# Editing a minibinder against a DUF982 domain-containing protein

A single phenylalanine stands out in the mostly helical site studied here, on a DUF982 domain-containing protein from the Brucella/Ochrobactrum group. Structures and outcomes alike are inferred from computational predictions, and none is measured.

Target sequence: MPFFNEASRIYIPAEVDFLRSCFTNAAVLLEESDHNYSGSELASCILMLYEHGLRERSRLTELAARLAHQRYTIRHDLRAMQTNSDIPEGTNNPVVG

Starting binder, 63 residues: MSEIEKAFRRIVIIYEIVKDFDDKKEILEELKFYLELMEKAGLEGSPVYKLNKKKIKKELKNN

The starting binder is the first lead, though it has no reliable modelled position on the target. Target residues are always labelled as such, and all others belong to the binder.

## Lysine in place of Glu16, alanine in place of Val18

For this mutant, the predicted interface is far better. A defined complex appears: Lys16, in the first helix, makes a backbone hydrogen bond to target Arg20, and Ala18, in the following loop, rests against target Phe23. Either edit could be responsible, and both carry forward.

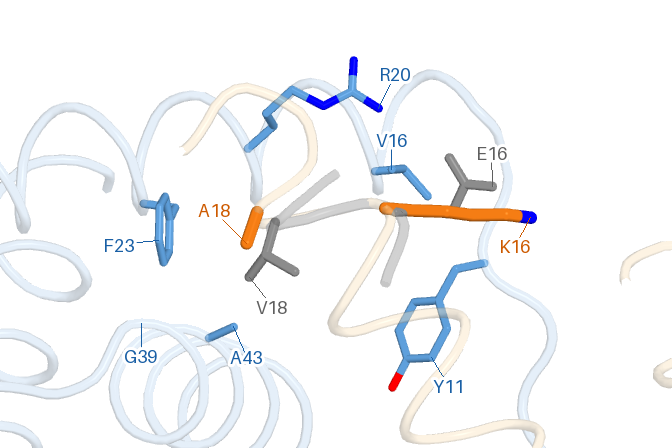
Lys16 and Ala18 near target Arg20 and Phe23, with old side chains gray, new ones orange and target residues blue. Here and below, any dashes link polar atoms that lie close in one sampled model; some don't hold up in repeat predictions, and the text doesn't count them.

## Valine in place of Ala18, lysine in place of Glu44

Predicted binding after these edits is worse than the current lead's. Val18 still touches target Phe23, and loop position 44 makes no lasting contact either way, but Glu26 loses its salt bridge to target Arg75. Branched valine may fit less comfortably than alanine, though the charge reversal could also matter. Both edits are dropped.

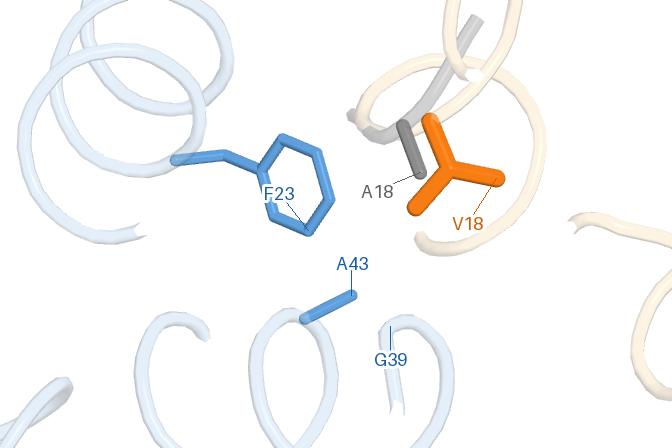
Valine in place of Ala18, near target Phe23, Gly39 and Ala43.

## Lysine in place of Arg10, arginine in place of Glu30

The computed consequence for complex formation is little change. Like arginine, Lys10 lies against target Leu47 and pairs with target Glu51, so either long, positive side chain seems to serve. In the second helix, Arg30 hydrogen-bonds to target Ser40, which Glu30 only grazes, while Lys6 leaves target Ala7. The lead stays.

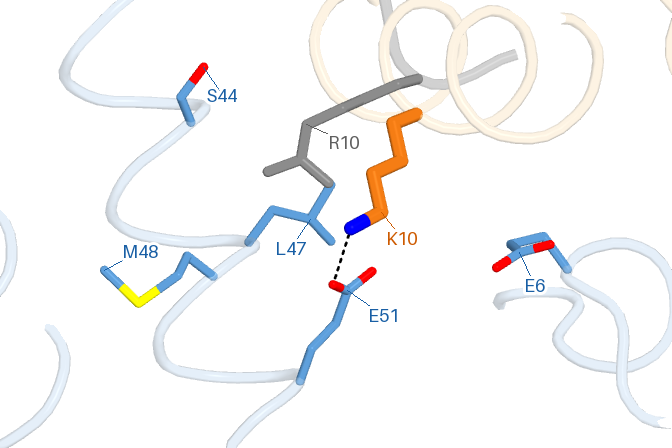
Lysine in place of Arg10, near target Leu47 and Glu51.

## Leucine in place of Arg10, tyrosine in place of Glu26

Introduced together, these edits severely impair predicted binding, leaving no trustworthy pose. Leucine cannot reproduce Arg10's salt bridge to target Glu51. Tyrosine replaces a second-helix carboxylate that hydrogen-bonds to target Ser38 and pairs with target Arg75. Either loss could explain the result, and neither edit is kept.

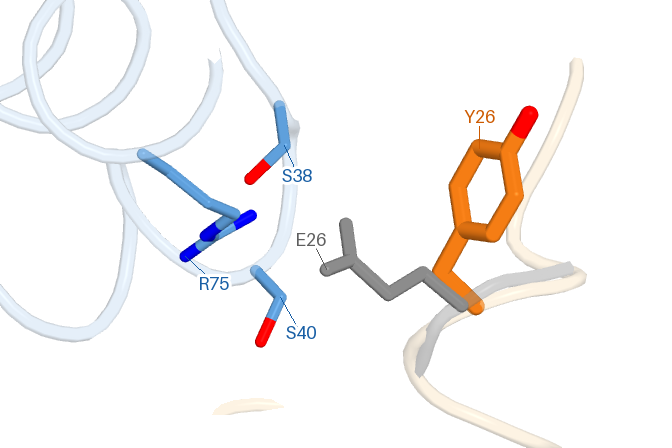
Tyrosine in place of Glu26, overlaid on the earlier pose near target Ser38, Ser40 and Arg75.

## Glutamine in place of Ile14, serine in place of Ile17

This mutant is modelled as a much weaker binder, with no dependable placement. In the current lead, Ile14 covers target Ala43 and Ser44, while Ile17 nestles among target Leu19, Phe23, Ala43 and Leu47. Small, polar serine probably leaves that hydrophobic patch unfilled, although its effect is not isolated. Both isoleucines stay.

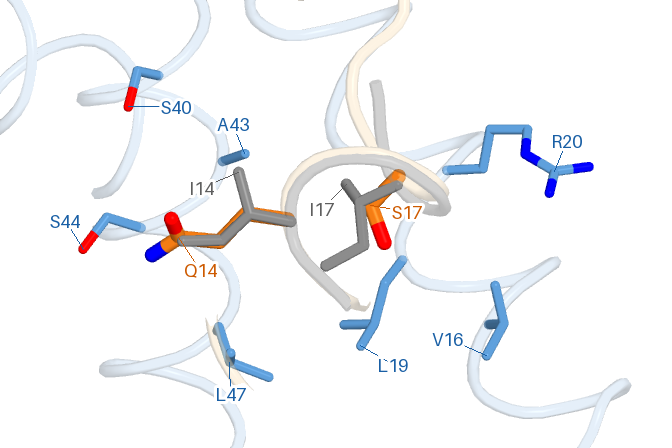
Ser17 and Gln14, overlaid on the earlier pose near target Leu19, Ala43, Ser44 and Leu47.

## Isoleucine in place of Glu26, glutamine in place of Glu30

The prediction places this mutant far below the current lead, again without a settled pose. Isoleucine's side chain cannot hydrogen-bond to target Ser38 or pair with target Arg75. Position 30 has already tolerated arginine, so suspicion falls mainly on losing Glu26. The edits are discarded.

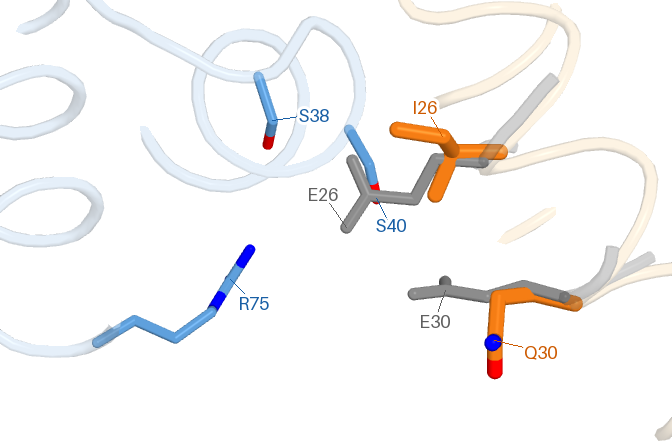
Ile26 and Gln30, overlaid on the earlier pose near target Ser38, Ser40 and Arg75.

## Lysine in place of Ile14, lysine in place of Leu37

For this mutant, the computed interface is much better. Lys14 keeps contact with target Ala43 and adds hydrogen bonds to target Ser40 and Ser44, which isoleucine's side chain cannot make. Position 37, in the second helix, stays off the target, making Lys14 the likelier contributor.

Elsewhere, Arg9 meets target Ser8 and Glu30 hydrogen-bonds to target Ser40. Glu26 loses its salt bridge to target Arg75, so that pairing appears dispensable. This mutant becomes the current lead.

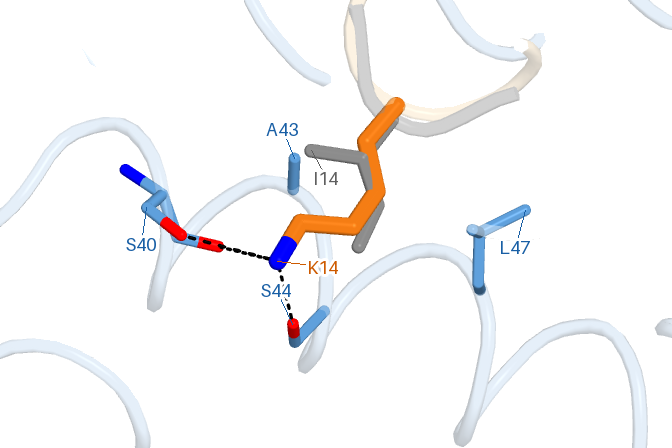
Lysine in place of Ile14, near target Ser40, Ala43 and Ser44.

## Threonine in place of Lys19, serine in place of Asp23

Expected binding after these edits is better than the current lead's. In the loop, Thr19 keeps lysine's contact with target Arg20 without bringing a like charge, reaches target Phe23 and hydrogen-bonds to target Thr24. At the start of the second helix, Ser23 fits against target Phe23 and Gly39, where aspartate had no stable contact.

Glu26 gains hydrogen bonds to the backbone of target Gly39 and Ser40, although Phe21 loses its contacts and Lys24 comes near the similarly charged target Arg20. Small, neutral side chains seem to suit this region, and both carry forward.

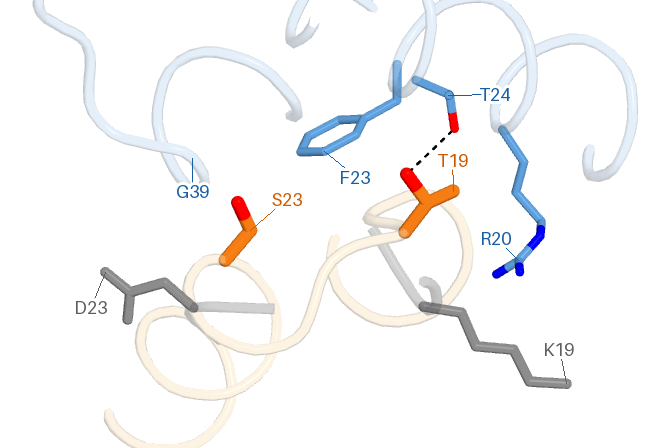
Thr19 and Ser23 near target Arg20, Phe23, Thr24 and Gly39.

## Tryptophan in place of Arg10, arginine in place of Lys14

The predicted consequence is a large loss, with no credible pose. Bulky tryptophan gives up the charge pairing with target Glu51. Arginine keeps position 14 positive, but its broad tip may not fit between target Ser40 and Ser44. The two effects cannot be separated, and the lead stands.

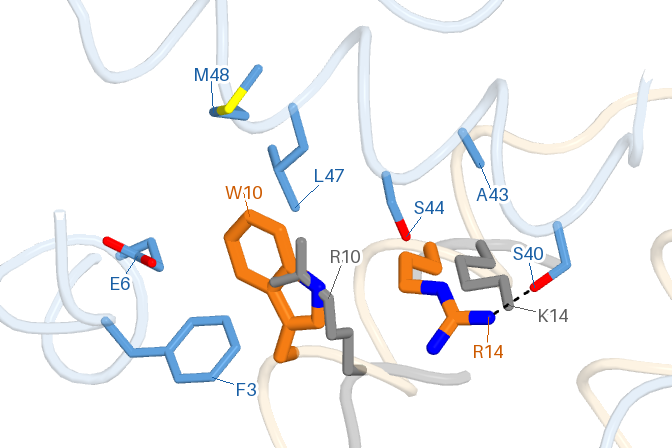
Arg14 and Trp10 near target Ser40, Ser44, Leu47 and Met48.

## Valine in place of Ile27, alanine in place of Lys53

In this binder, these edits have little effect on predicted binding. Val27 retains isoleucine's contact with target Ser40, suggesting that the extra carbon is unnecessary, though Glu26 loses its bond to that serine's backbone. Position 53, in the third helix, remains off the interface. Neither edit is adopted.

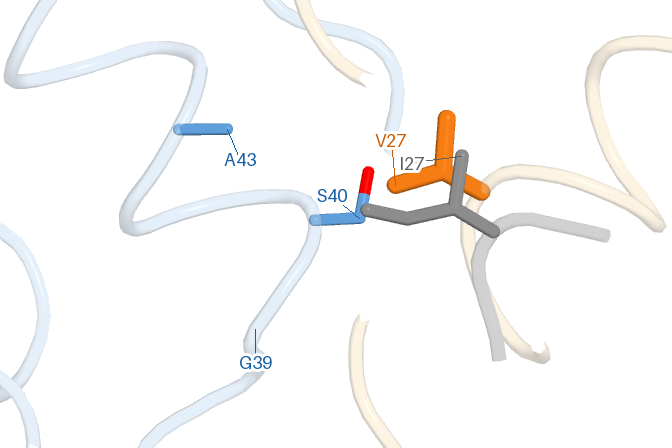
Valine in place of Ile27, near target Gly39, Ser40 and Ala43.

## Proline in place of Leu43, tyrosine in place of Leu60

Modelled with the target, this mutant seems a far weaker binder. Neither loop position 43 nor third-helix position 60 holds a target contact before or after, so direct contacts do not explain it. The pose shifts, parting Arg10 from target Leu47 and Glu26 from the backbone of target Ser40. The leucines may support the binder's own fold, and both stay.

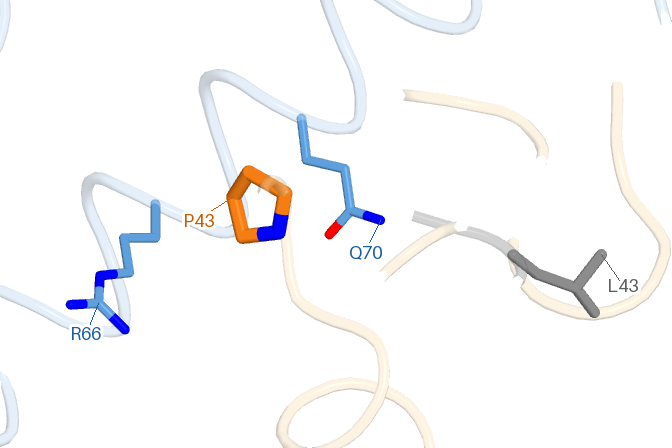
Proline in place of Leu43, with the old binder overlaid on the new pose near target Arg66 and Gln70.

## Proline in place of Met1, arginine in place of Lys6

The calculation places this mutant about level with the current lead. The terminal residue stays clear of the target, and Arg6, early in the first helix, adds a contact with target Ala7 to no evident benefit. The lead is unchanged.

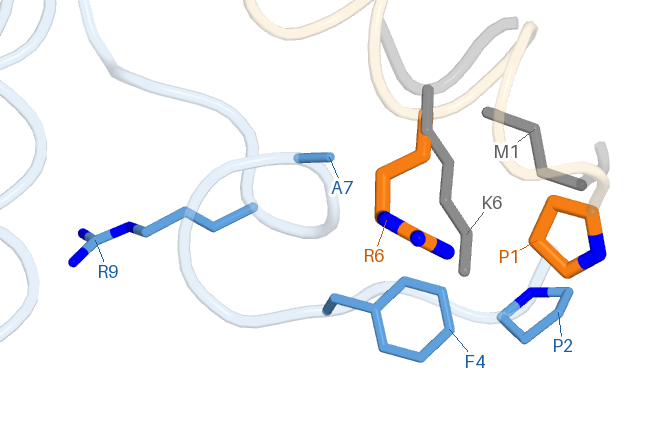
Arg6 and Pro1 near target Pro2, Phe4 and Ala7.

## Aspartate in place of Arg9, glutamate in place of Ile11

For this mutant, the predicted interface is about as good. Arg9 hydrogen-bonds to the backbone of target Ser8 and target Arg9, whereas Asp9 concentrates its bonds on the serine. Glu11 only brushes target Ser40. This stretch of the first helix seems tolerant of charge changes, but neither edit is retained.

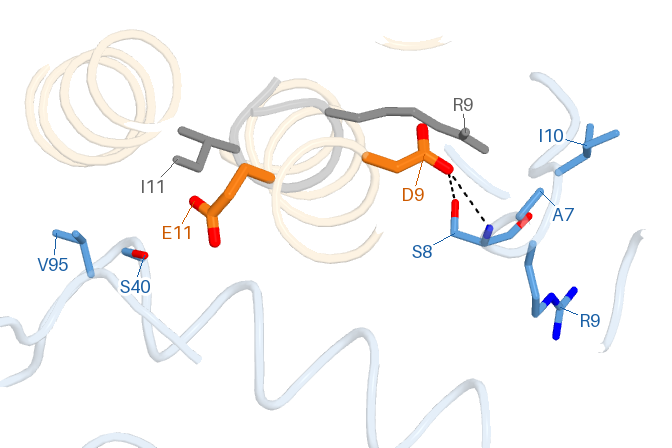
Asp9 and Glu11 near target Ser8, Arg9 and Ser40.

## Glutamine in place of Lys14, aspartate in place of Ser23

Computed binding after these edits is far worse than the current lead's. Gln14 touches target Ala43 and Ser44 but makes neither of lysine's hydrogen bonds, so polarity alone seems insufficient. Asp23 keeps serine's contacts and adds a hydrogen bond to target Tyr37, while Thr19 leaves target Phe23. Position 14 is the likelier cause, and both edits are set aside.

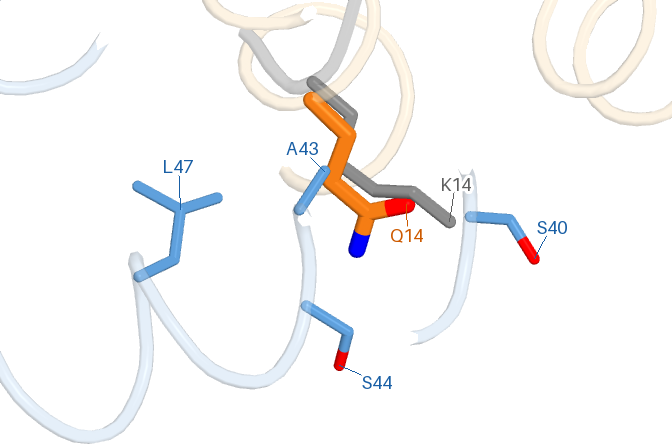
Glutamine in place of Lys14, near target Ser40, Ala43 and Ser44.

## Isoleucine in place of Lys14, lysine in place of Thr19

The modelled consequence of these reversions is a large loss. Ile14 forfeits the hydrogen bonds to target Ser40 and Ser44. Lys19 loses the bond to target Thr24 and puts positive charge beside target Arg20. Ile17 also moves from target Ile46 and Leu47 to target Phe23. Both edits plausibly contribute, and the lead stays.

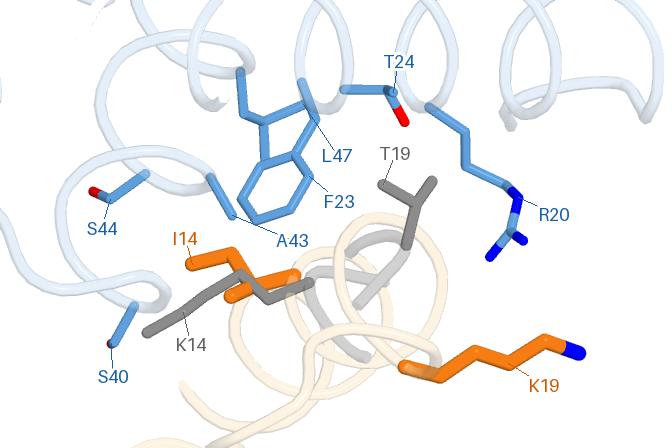
Ile14 and Lys19 near target Arg20, Thr24, Ser40 and Ser44.

## Glutamine in place of Lys6, glutamine in place of Arg9

Together, these edits leave predicted binding essentially unchanged. Position 6 has no persistent contact, and Gln9 only skims target Ser8, suggesting that arginine's bonds to the target backbone add little. Neither edit carries forward.

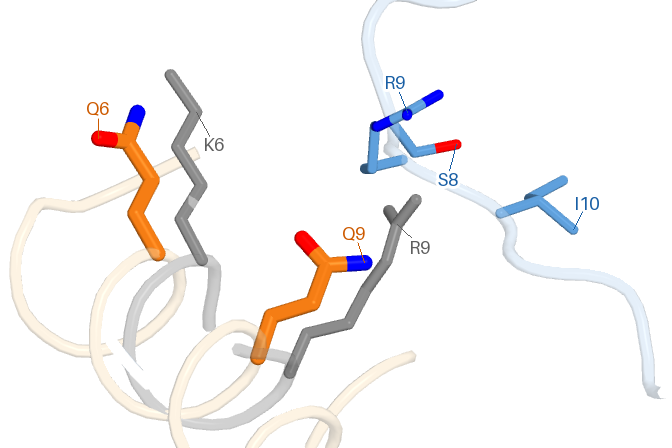
Gln9 and Gln6 near target Ser8, Arg9 and Ile10.

## What this target wants from a binder

The best design carries the edits Lys14, Lys16, Ala18, Thr19, Ser23 and Lys37. Its predicted binding is far better than the starting binder's, with a confidently modelled interface.

Final sequence: MSEIEKAFRRIVIKYKIATDFDSKKEILEELKFYLEKMEKAGLEGSPVYKLNKKKIKKELKNN

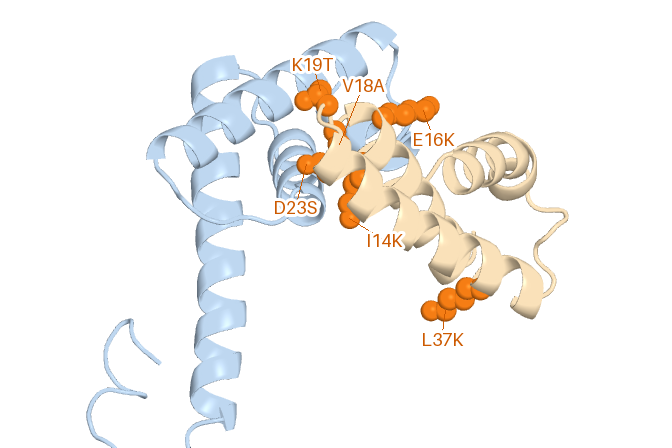
The final complex, with the target pale blue, the binder pale orange and side chains that differ from the start as orange spheres.

Because the edits come in pairs, individual preferences remain inferences. Along the first helix, the predictions favor arginine or lysine at position 10, spanning target Leu47 and Glu51, and lysine at 14, bonding to target Ser40 and Ser44. Ile13 and Ile17 supply hydrophobic packing around target Leu47, while Lys16 makes a backbone bond to target Arg20.

Around target Phe23, the predictions favor small, neutral side chains: Ala18, Thr19 and Ser23. In the second helix they favor Glu26, whose carboxylate suits the hydrogen-bond donors from target Ser38 to Ser40. Positions 6, 9, 11, 27 and 30 appear more forgiving.

The predictions argue against uncharged residues at 10, replacing Lys14 or Glu26, a small polar residue at 17, and positive charge at 19. They also disfavor changing Leu43 and Leu60 together, even though neither holds a contact with the target.